# Sequence changes in a minibinder against a Rhodococcus DUF3263 protein

Target, a DUF3263 domain-containing protein from Rhodococcus (possibly one domain of it): MTQDEVAMFTFALRWAPYGGGDEHILPEFGLLPAVFYRRLQAILMARALDGVEFATRRGLLELCAVKTSGSSSSASSAGRREVTQSV

Starting minibinder, 69 residues: PDLVRRLSGEDRRALDEIARANGLESAAAYERYVRRQGYSLRRIARAYLRANPGSMSPRQRRALERILA

Computed backbone of the complex, before any changes:
């Protein structure tokens, strides 16, 4: 993985237990969250990632799918729920 | 005043490319989004330069560097 990809991957691992670190993506990467997760999803799907456990990869792919779907359920109270519950 | 209004045409076009890569229509839209999140465009330009060296064109890099100067 490139240094850019490692940084994105490391960030996602850090925040995944909290439902993602969306509020921190812009100040850390200069990216909108949807773009961050689309790029991460592409990395996870397109590459054999050395040293990444299968369950970890699947968990991150699930997170990316949630974040890139733009779900209307997230638009109601889910965003606050994610902030208050784990993120 | 927005910083984007003060950019040269070259720099604004380069930032437009970055904005469109982020799903926004223009550099002005990117700056508005950034401000709504509570940041300055300069702070976010610094983050972008640091975190995305492999995905910037030379033109984009120069535009961000001039924003920081």
């Amino acid at each position: 993985m490139t240094q850019d990809e490692v940084a994105m991957f490391t960030f996602a691992l850090r925040w995944a237990p909290y439902g993602g670190g969306d509020e921190h993506i812009l100040p850390e990467f200069g990216l909108l969250p949807a773009v961050f997760y689309r790029r991460l999803q592409a990395i996870l799907m397109a590459r054999a990632l050395d040293g990444v456990e299968f369950a970890t990869r699947r968990g991150l792919l699930e997170l990316c799918a949630v974040k890139t779907s733009g779900s209307s359920s997230s638009a109601s109270s889910a965003g606050r729920r994610e902030v208050t519950q784990s993120v | 005043p927005d910083l984007v209004r003060r950019l040269s045409g070259e720099d604004r076009r380069a930032l437009d490319e970055i904005a469109r890569a982020n799903g926004l229509e223009s550099a002005a839209a990117y700056e508005r989004y950034v401000r709504r999140q509570g940041y300055s465009l300069r702070r976010i330009a610094r983050a972008y330069l640091r975190a995305n060296p492999g995905s910037m064109s030379p033109r984009q890099r120069r535009a961000l560097e001039r924003i920081l100067a």

The site centred on a largely nonpolar stretch of the target, running from helical Leu26, Pro27, Glu28 and Phe29 into a loop formed by Gly30, Leu31 and Leu32. Target Asp4, Val35 and Arg39 lay nearby. The starting binder covered this surface with its second, third and fourth helices and adjoining loops. Its Asn22, Tyr30 and Asn52 hydrogen-bonded to the target backbone at Leu32, Gly30 and Phe29, respectively.

All structures and outcomes described here were predicted by computation, not measured by experiment. Each variant was built on and compared with the reference, meaning the best design up to that point. All changes were to the binder.

(1) Predicted engagement of the target by the p.Ile44Lys variant waned sharply. Binder Ile44, in the fourth helix, had rested against target Leu26 and Gly30, and with lysine there the binder could not be placed reliably. Burying a charge against this nonpolar patch was the likely cost.

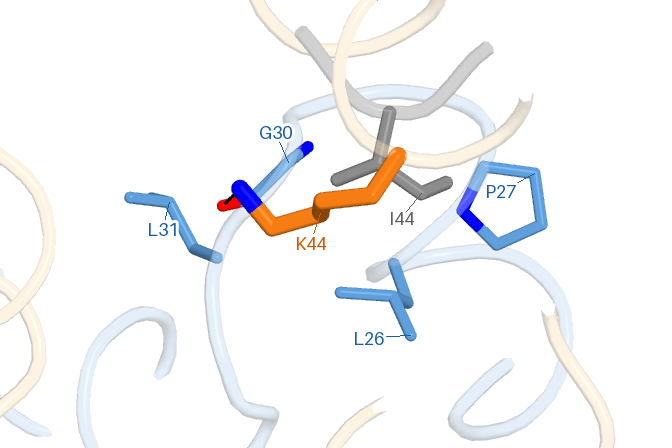
The p.Ile44Lys change near target Leu26, Pro27, Gly30 and Leu31, with the old side chain gray, the new one orange and target residues blue. Here and below, any dashes link polar atoms that lie close in one sampled model; the text counts only contacts that most of the models share.

(2) The sequence containing p.Ser55Lys was predicted to bind more tightly. Binder Ser55, in the loop after the fourth helix, had only grazed target Asp4 and Arg39, whereas lysine lay against Arg39. Both side chains are positive, so the gain may have come from contact along lysine's hydrocarbon stem. It came despite lost contacts from binder Asn22, Tyr39 and Gly54 to target Leu31, Leu26 and Asp4, respectively. This variant became the reference.

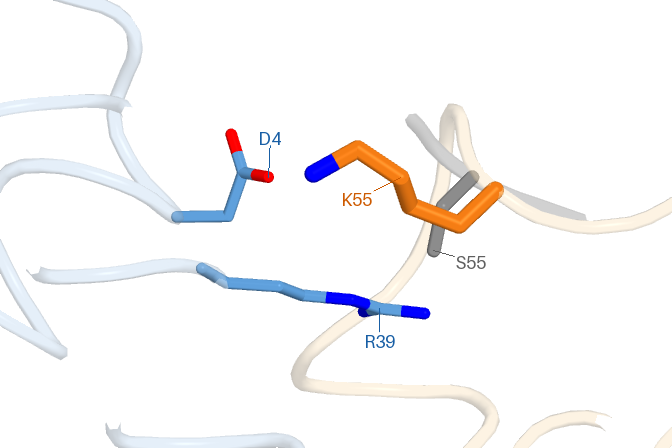
The p.Ser55Lys change beside target Asp4 and Arg39.

(3) Together, p.Asn22Ile/p.Ala51Val rendered the binder far less adherent in the model. In the second helix, Ile22 still met target Leu32 but gave up asparagine's hydrogen bond and its contact with target Val35. In the fourth helix, Val51 stayed on target Phe29, while nearby binder Pro53 and Lys55 parted from target Asp4 and Arg39. The branched valine may have displaced that loop, although this variant alone could not separate the two changes.

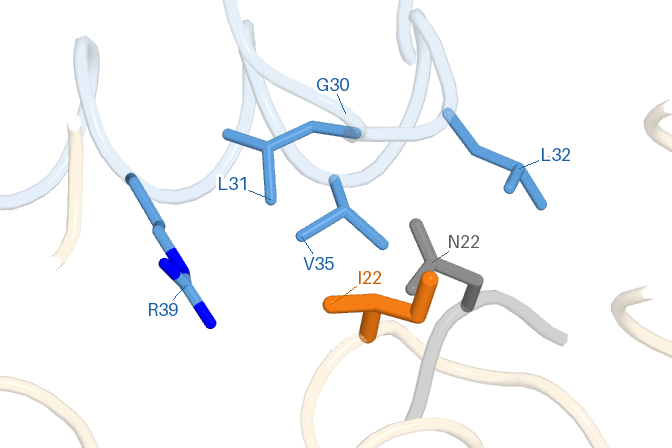
The p.Asn22Ile change with target Gly30, Leu31, Leu32, Val35 and Arg39.

(4) The p.Tyr39Ile/p.Ala45Leu/p.Ala47Pro/p.Ala51His variant was predicted to underperform the reference by a wide margin. Binder Ile39 kept the loop's contact with target Pro27, and Leu45 stayed off the interface. Binder Pro47 reached target Glu28 and Phe29, and His51 hydrogen-bonded to target Asp4, which binder Pro53 no longer touched. Proline's tendency to disrupt helices, or crowding at position 51, may have outweighed the new contacts.

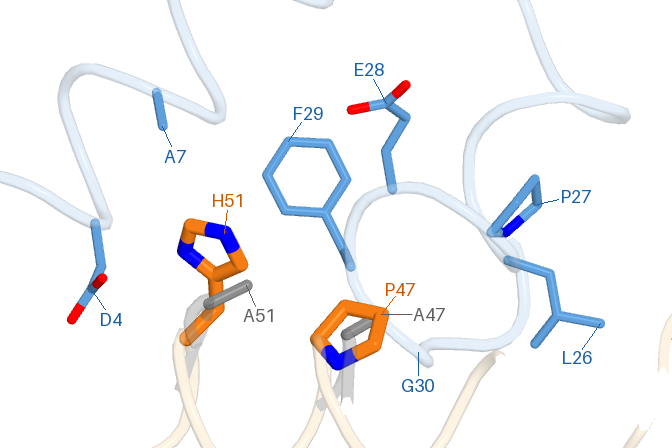
The p.Ala47Pro/p.Ala51His changes with target Asp4, Ala7 and Leu26 through Gly30.

(5) Modelled engagement by the p.Ile44Tyr variant fell steeply. In the reference, binder Ile44 contacted target Leu26, Pro27 and Gly30, and tyrosine retained all but Pro27. So large a penalty for a modest shift in contacts suggested that the position suited a compact aliphatic group better than a broad ring with a hydroxyl.

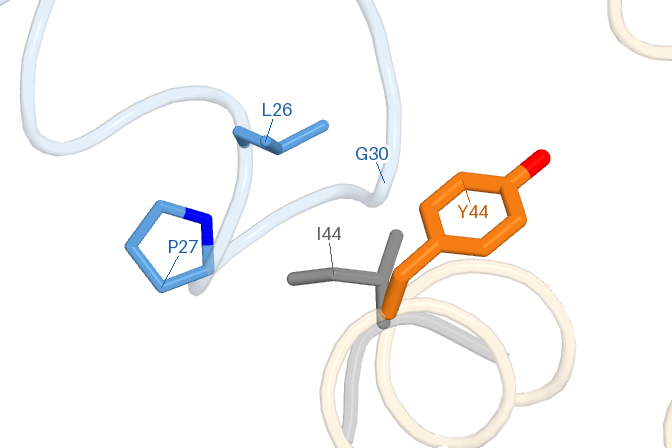
The p.Ile44Tyr change beside target Leu26, Pro27 and Gly30.

(6) The sequence containing p.Asn22Met/p.Tyr33Leu/p.Tyr39Ile/p.Ala47Pro was predicted to bind much more loosely. Binder Met22 spread over target Leu31, Leu32 and Val35 without the former hydrogen bond, and Leu33, in the third helix, scarcely reached target Leu26 and Leu32. Ile39 and Pro47 made the same contacts as in variant 4. Binder Ile44 also lost target Leu26, and Asn52 lost its bond to target Phe29, consistent with a disturbed fourth helix, though no single change could be blamed.

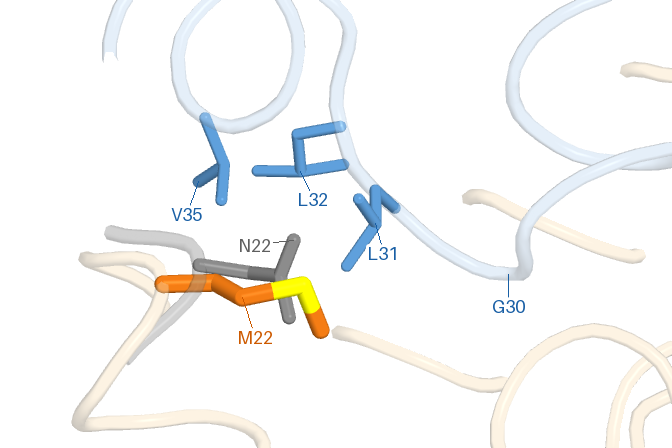
The p.Asn22Met change with target Gly30, Leu31, Leu32 and Val35.

(7) The pair p.Tyr30Ser/p.Tyr48Leu greatly weakened the binder's computed hold on the target. Binder Tyr30, in the third helix, had bonded to the backbone of target Gly30 and touched target Leu32, and serine did neither. In the fourth helix, Leu48 kept target Gly30 but lost Leu31, while binder Pro53 left target Asp4. Removing both rings probably left the target loop poorly covered.

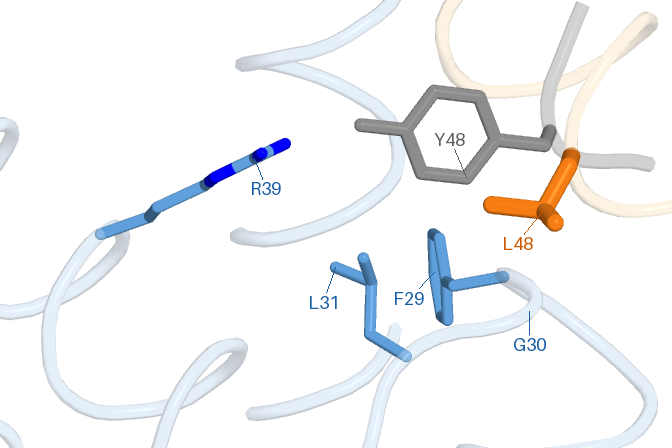
The p.Tyr48Leu change near target Phe29, Gly30, Leu31 and Arg39.

(8) The p.Asn22Ile variant roughly matched the reference in predicted binding. Isoleucine retained contact with target Leu32 while losing the hydrogen bond to its backbone and the contact with target Val35, so these appeared dispensable. The comparison also implicated p.Ala51Val in the large decline of variant 3, at least alongside Ile22. The change was not carried forward.

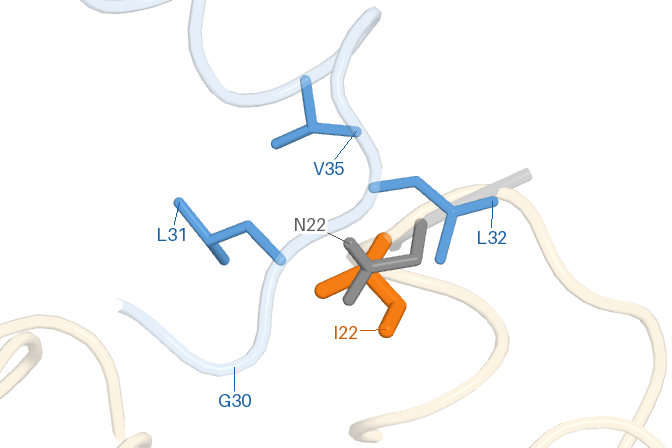
The p.Asn22Ile change beside target Gly30, Leu31, Leu32 and Val35.

(9) Predicted engagement by the p.Arg43Trp/p.Ala51Arg/p.Asn52Met/p.Lys55Trp variant waned greatly. Binder Trp43, in the fourth helix, gained packing and a hydrogen bond at target Pro27, and Trp55 remained on target Arg39. Binder Arg51 exchanged target Phe29 for contact with Ala7 and a salt bridge to Glu28. Met52, however, lost asparagine's hydrogen bonds to target Phe29 and Arg39. Giving up the close fit at positions 51 and 52 plausibly cost more than the new interactions returned.

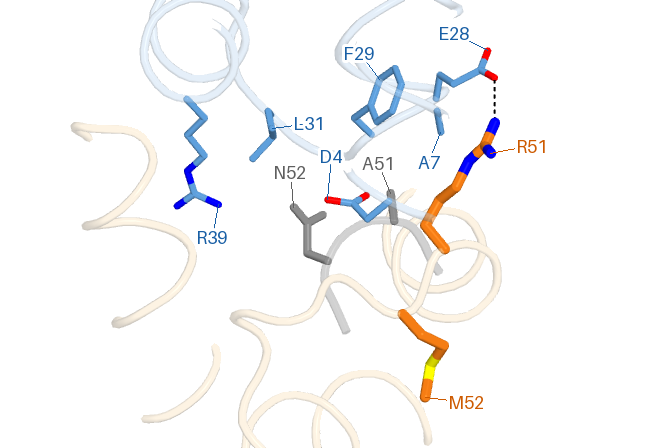
The p.Ala51Arg/p.Asn52Met changes with target Asp4, Ala7, Glu28, Phe29, Leu31 and Arg39.

(10) The sequence containing p.Val34Leu was expected to bind more loosely. Both side chains reached target Leu26 from the third helix, and binder Tyr39 even regained contact with that residue. The contacts did not explain the decline.

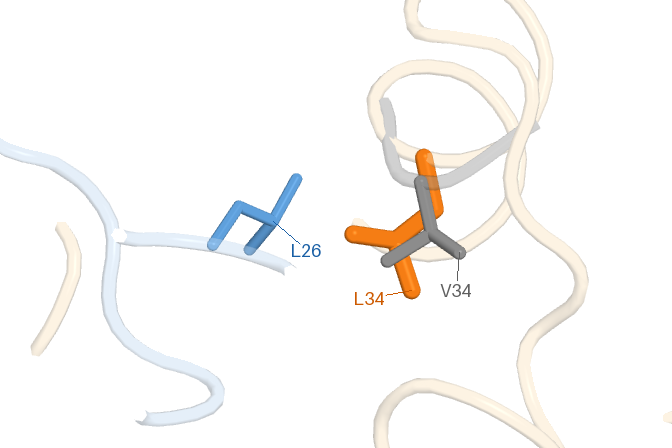
The p.Val34Leu change beside target Leu26.

(11) On its own, p.Tyr33Leu rendered the binder less adherent in the model. Tyrosine had spanned target Leu26 and Leu32, whereas leucine reached only Leu32, and binder Gln37 also lost Leu26. Thinner coverage of target Leu26 was a plausible cause.

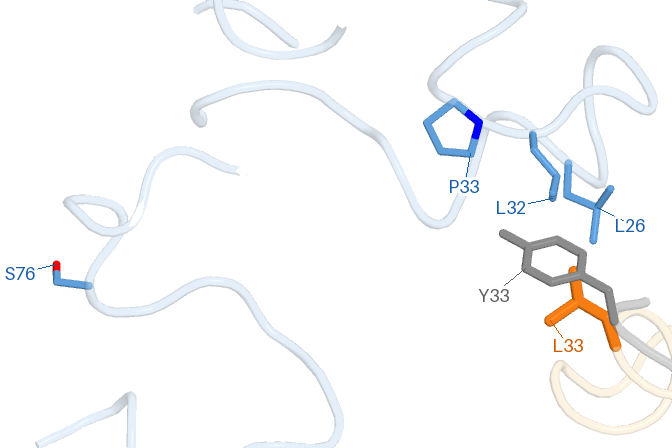
The p.Tyr33Leu change with target Leu26, Leu32, Pro33 and Ser76.

(12) The p.Tyr39Ala variant underperformed the reference in predicted binding. Binder Tyr39, in the loop between the third and fourth helices, had lain against target Pro27, and alanine made no lasting contact. Aromatic rings often stack favorably on proline, and a methyl group was probably too short to substitute.

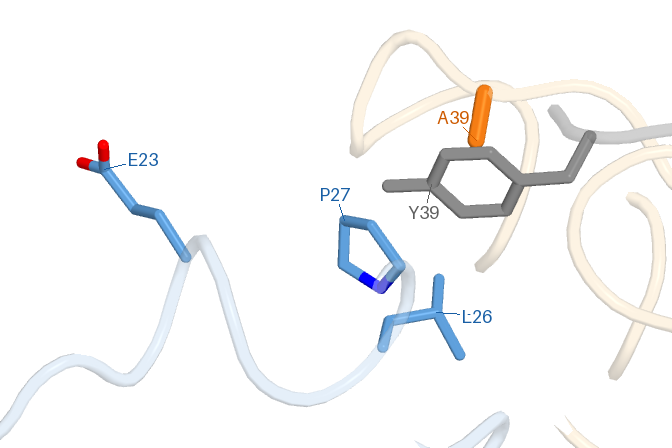
The p.Tyr39Ala change near target Glu23, Leu26 and Pro27.

(13) Predicted engagement by the p.Asn22Ala/p.Gly54Tyr variant intensified. Binder Ala22 settled against target Leu31 and formed a backbone-to-backbone hydrogen bond with Leu32, which required no polar side chain. Binder Tyr54 reached target Thr2 and Asp4 from a loop position where glycine had lacked a stable contact. Binder Tyr39 regained target Leu26, while Ile44 lost target Gly30. Either the close approach at position 22 or the added surface at 54 could have produced the gain. Both changes joined Lys55 in the new reference.

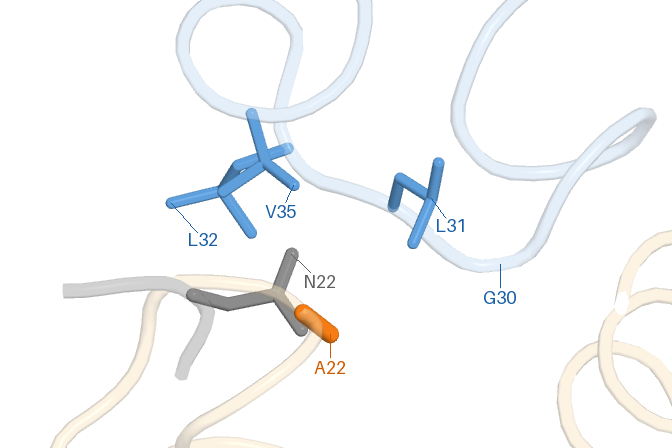
The p.Asn22Ala change with target Gly30, Leu31, Leu32 and Val35.

(14) The sequence containing p.Tyr33His/p.Leu41Phe/p.Ala45Leu/p.Ala47Ile was predicted to bind more tightly. Binder Ile47 pressed against target Glu28 and Phe29, which alanine had only brushed. His33 kept target Leu32 but not Leu26, and binder Phe41 and Leu45, both in the fourth helix, made no persistent target contact. The backbone of binder Ala21 gained a hydrogen bond to target Arg39, although the like charge of Lys55 now lay close to that arginine and Ile44 lost target Pro27. Isoleucine may have supplied the packing seen with Pro47 without straining the helix, but its contribution was not isolated. All four changes entered the reference.

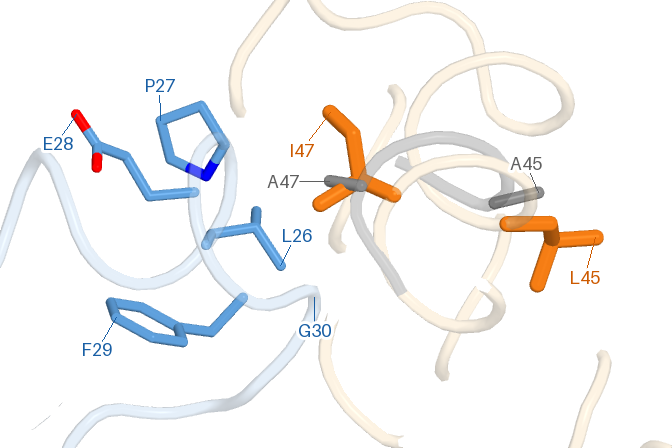
The p.Ala47Ile/p.Ala45Leu changes with target Leu26 through Gly30.

(15) The p.Leu24Lys change severely weakened the binder's computed hold on the target. Binder Leu24, in the loop after the second helix, had rested on target Leu32, and the lysine variant yielded no dependable bound arrangement. As at position 44, a nonpolar contact apparently could not accommodate a charge.

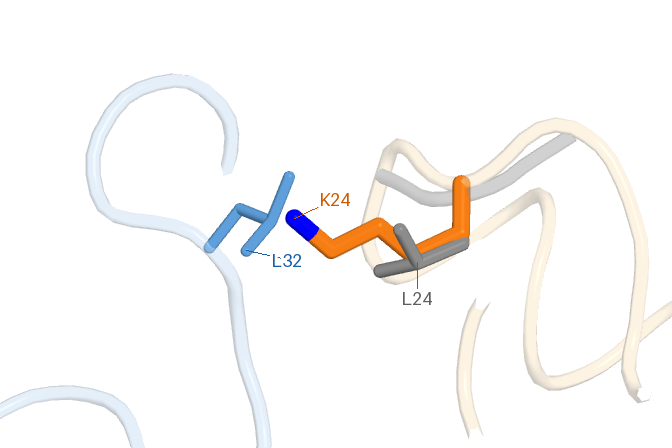
The p.Leu24Lys change beside target Leu32, with the variant laid onto the reference's pose.

(16) The p.Pro53Gly variant was predicted to underperform the reference. Glycine lost proline's contact with target Asp4, binder Tyr54 left target Thr2, and binder Ala21 lost its bond to target Arg39. The like charges of binder Lys55 and target Arg39 separated, but this did not compensate. Proline's rigidity probably helped position the neighbouring loop residues.

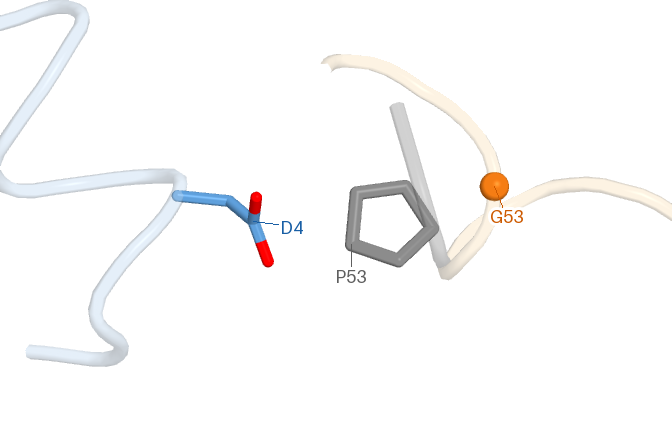
The p.Pro53Gly change beside target Asp4.

(17) Modelled engagement by the p.Tyr39Phe/p.Ile44Glu variant dropped sharply. Binder Tyr39 had covered target Leu26 and Pro27, and Ile44 had met Leu26, but the variant could not be placed with confidence. Because phenylalanine preserves the ring and lysine had already been poorly tolerated at position 44, the charged glutamate was the likelier cause, though it was not tested alone.

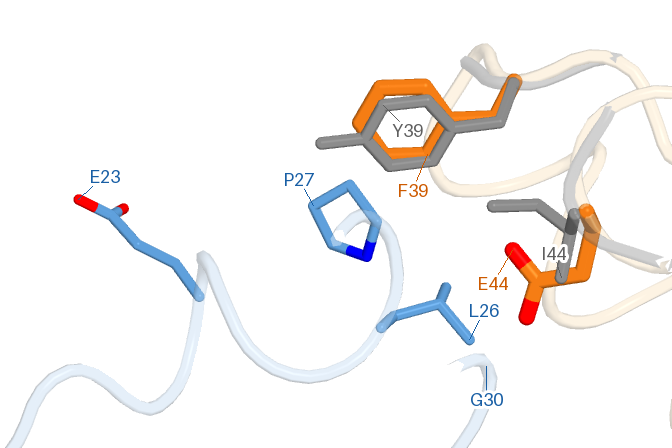
The p.Tyr39Phe/p.Ile44Glu changes near target Glu23, Leu26, Pro27 and Gly30, with the variant laid onto the reference's pose.

(18) The sequence containing p.Tyr30Ala/p.Gln37His/p.Ile47Ala/p.Glu65Arg was predicted to bind about as tightly as the reference. Binder Ala30 lost the bond to target Gly30, His37 and Val34 lost target Leu26, and Ala47 only skimmed the surface. Binder Ile44 regained target Pro27, while Arg65, in the fifth helix, stayed off the interface. The contacts did not explain why these losses cost so little, but neither Tyr30 nor Ile47 appeared indispensable in this combination. The changes were not retained.

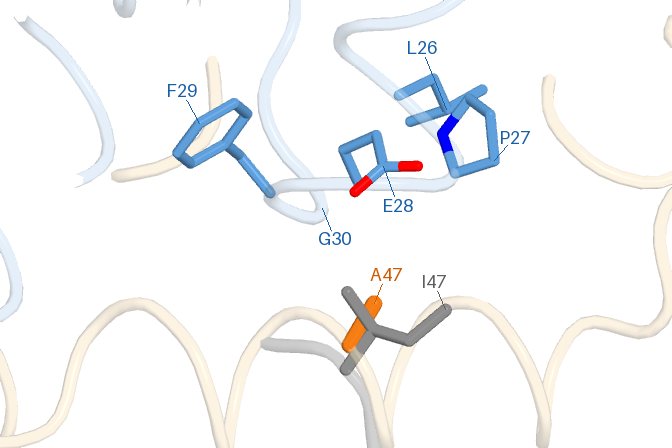
The p.Ile47Ala change with target Leu26 through Gly30.

The best design overall was variant 14, which carried p.Asn22Ala/p.Tyr33His/p.Leu41Phe/p.Ala45Leu/p.Ala47Ile/p.Gly54Tyr/p.Ser55Lys. It was predicted to bind far better than the starting design, and its interface was modelled with confidence.

Final sequence: PDLVRRLSGEDRRALDEIARAAGLESAAAYERHVRRQGYSFRRILRIYLRANPYKMSPRQRRALERILA

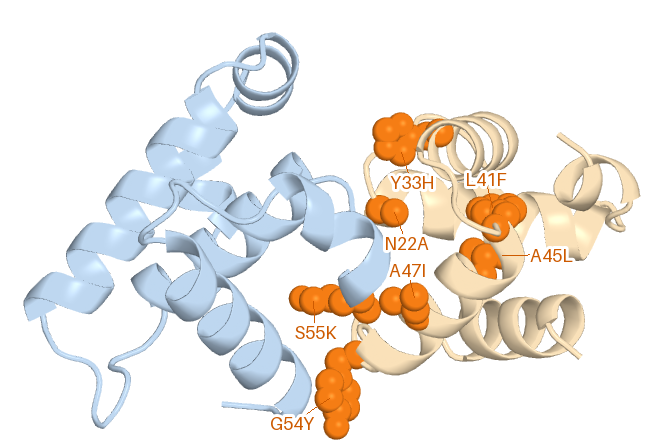
The whole final complex, with the target pale blue, the binder pale orange and side chains that differ from the start as orange spheres.

Taken together, the predictions favored a binder that covered target Leu26, Pro27 and Leu32 with well-fitted nonpolar groups. Binder Ile44 and Leu24 were especially sensitive, and every variant with a charge at either position lost its reliable placement. Shape also mattered: isoleucine was preferred to tyrosine at 44, valine to leucine at 34, and tyrosine to alanine at 39. At 33, tyrosine fared better than leucine, and histidine was accepted alongside other changes.

Around target Phe29 through Leu31, the favored design kept a small Ala51, a hydrogen-bonding Asn52 and an aromatic Tyr48, although the last two were changed only in combinations. Position 22 did not need a polar side chain, and position 47 accepted isoleucine or alanine. Toward target Thr2, Asp4 and Arg39, the predictions favored a rigid Pro53 and a long Lys55, with Tyr54 favored jointly with Ala22. They argued against charges in the nonpolar core, larger residues at 51, glycine at 53 and, less directly, proline at 47, even where a change added contacts.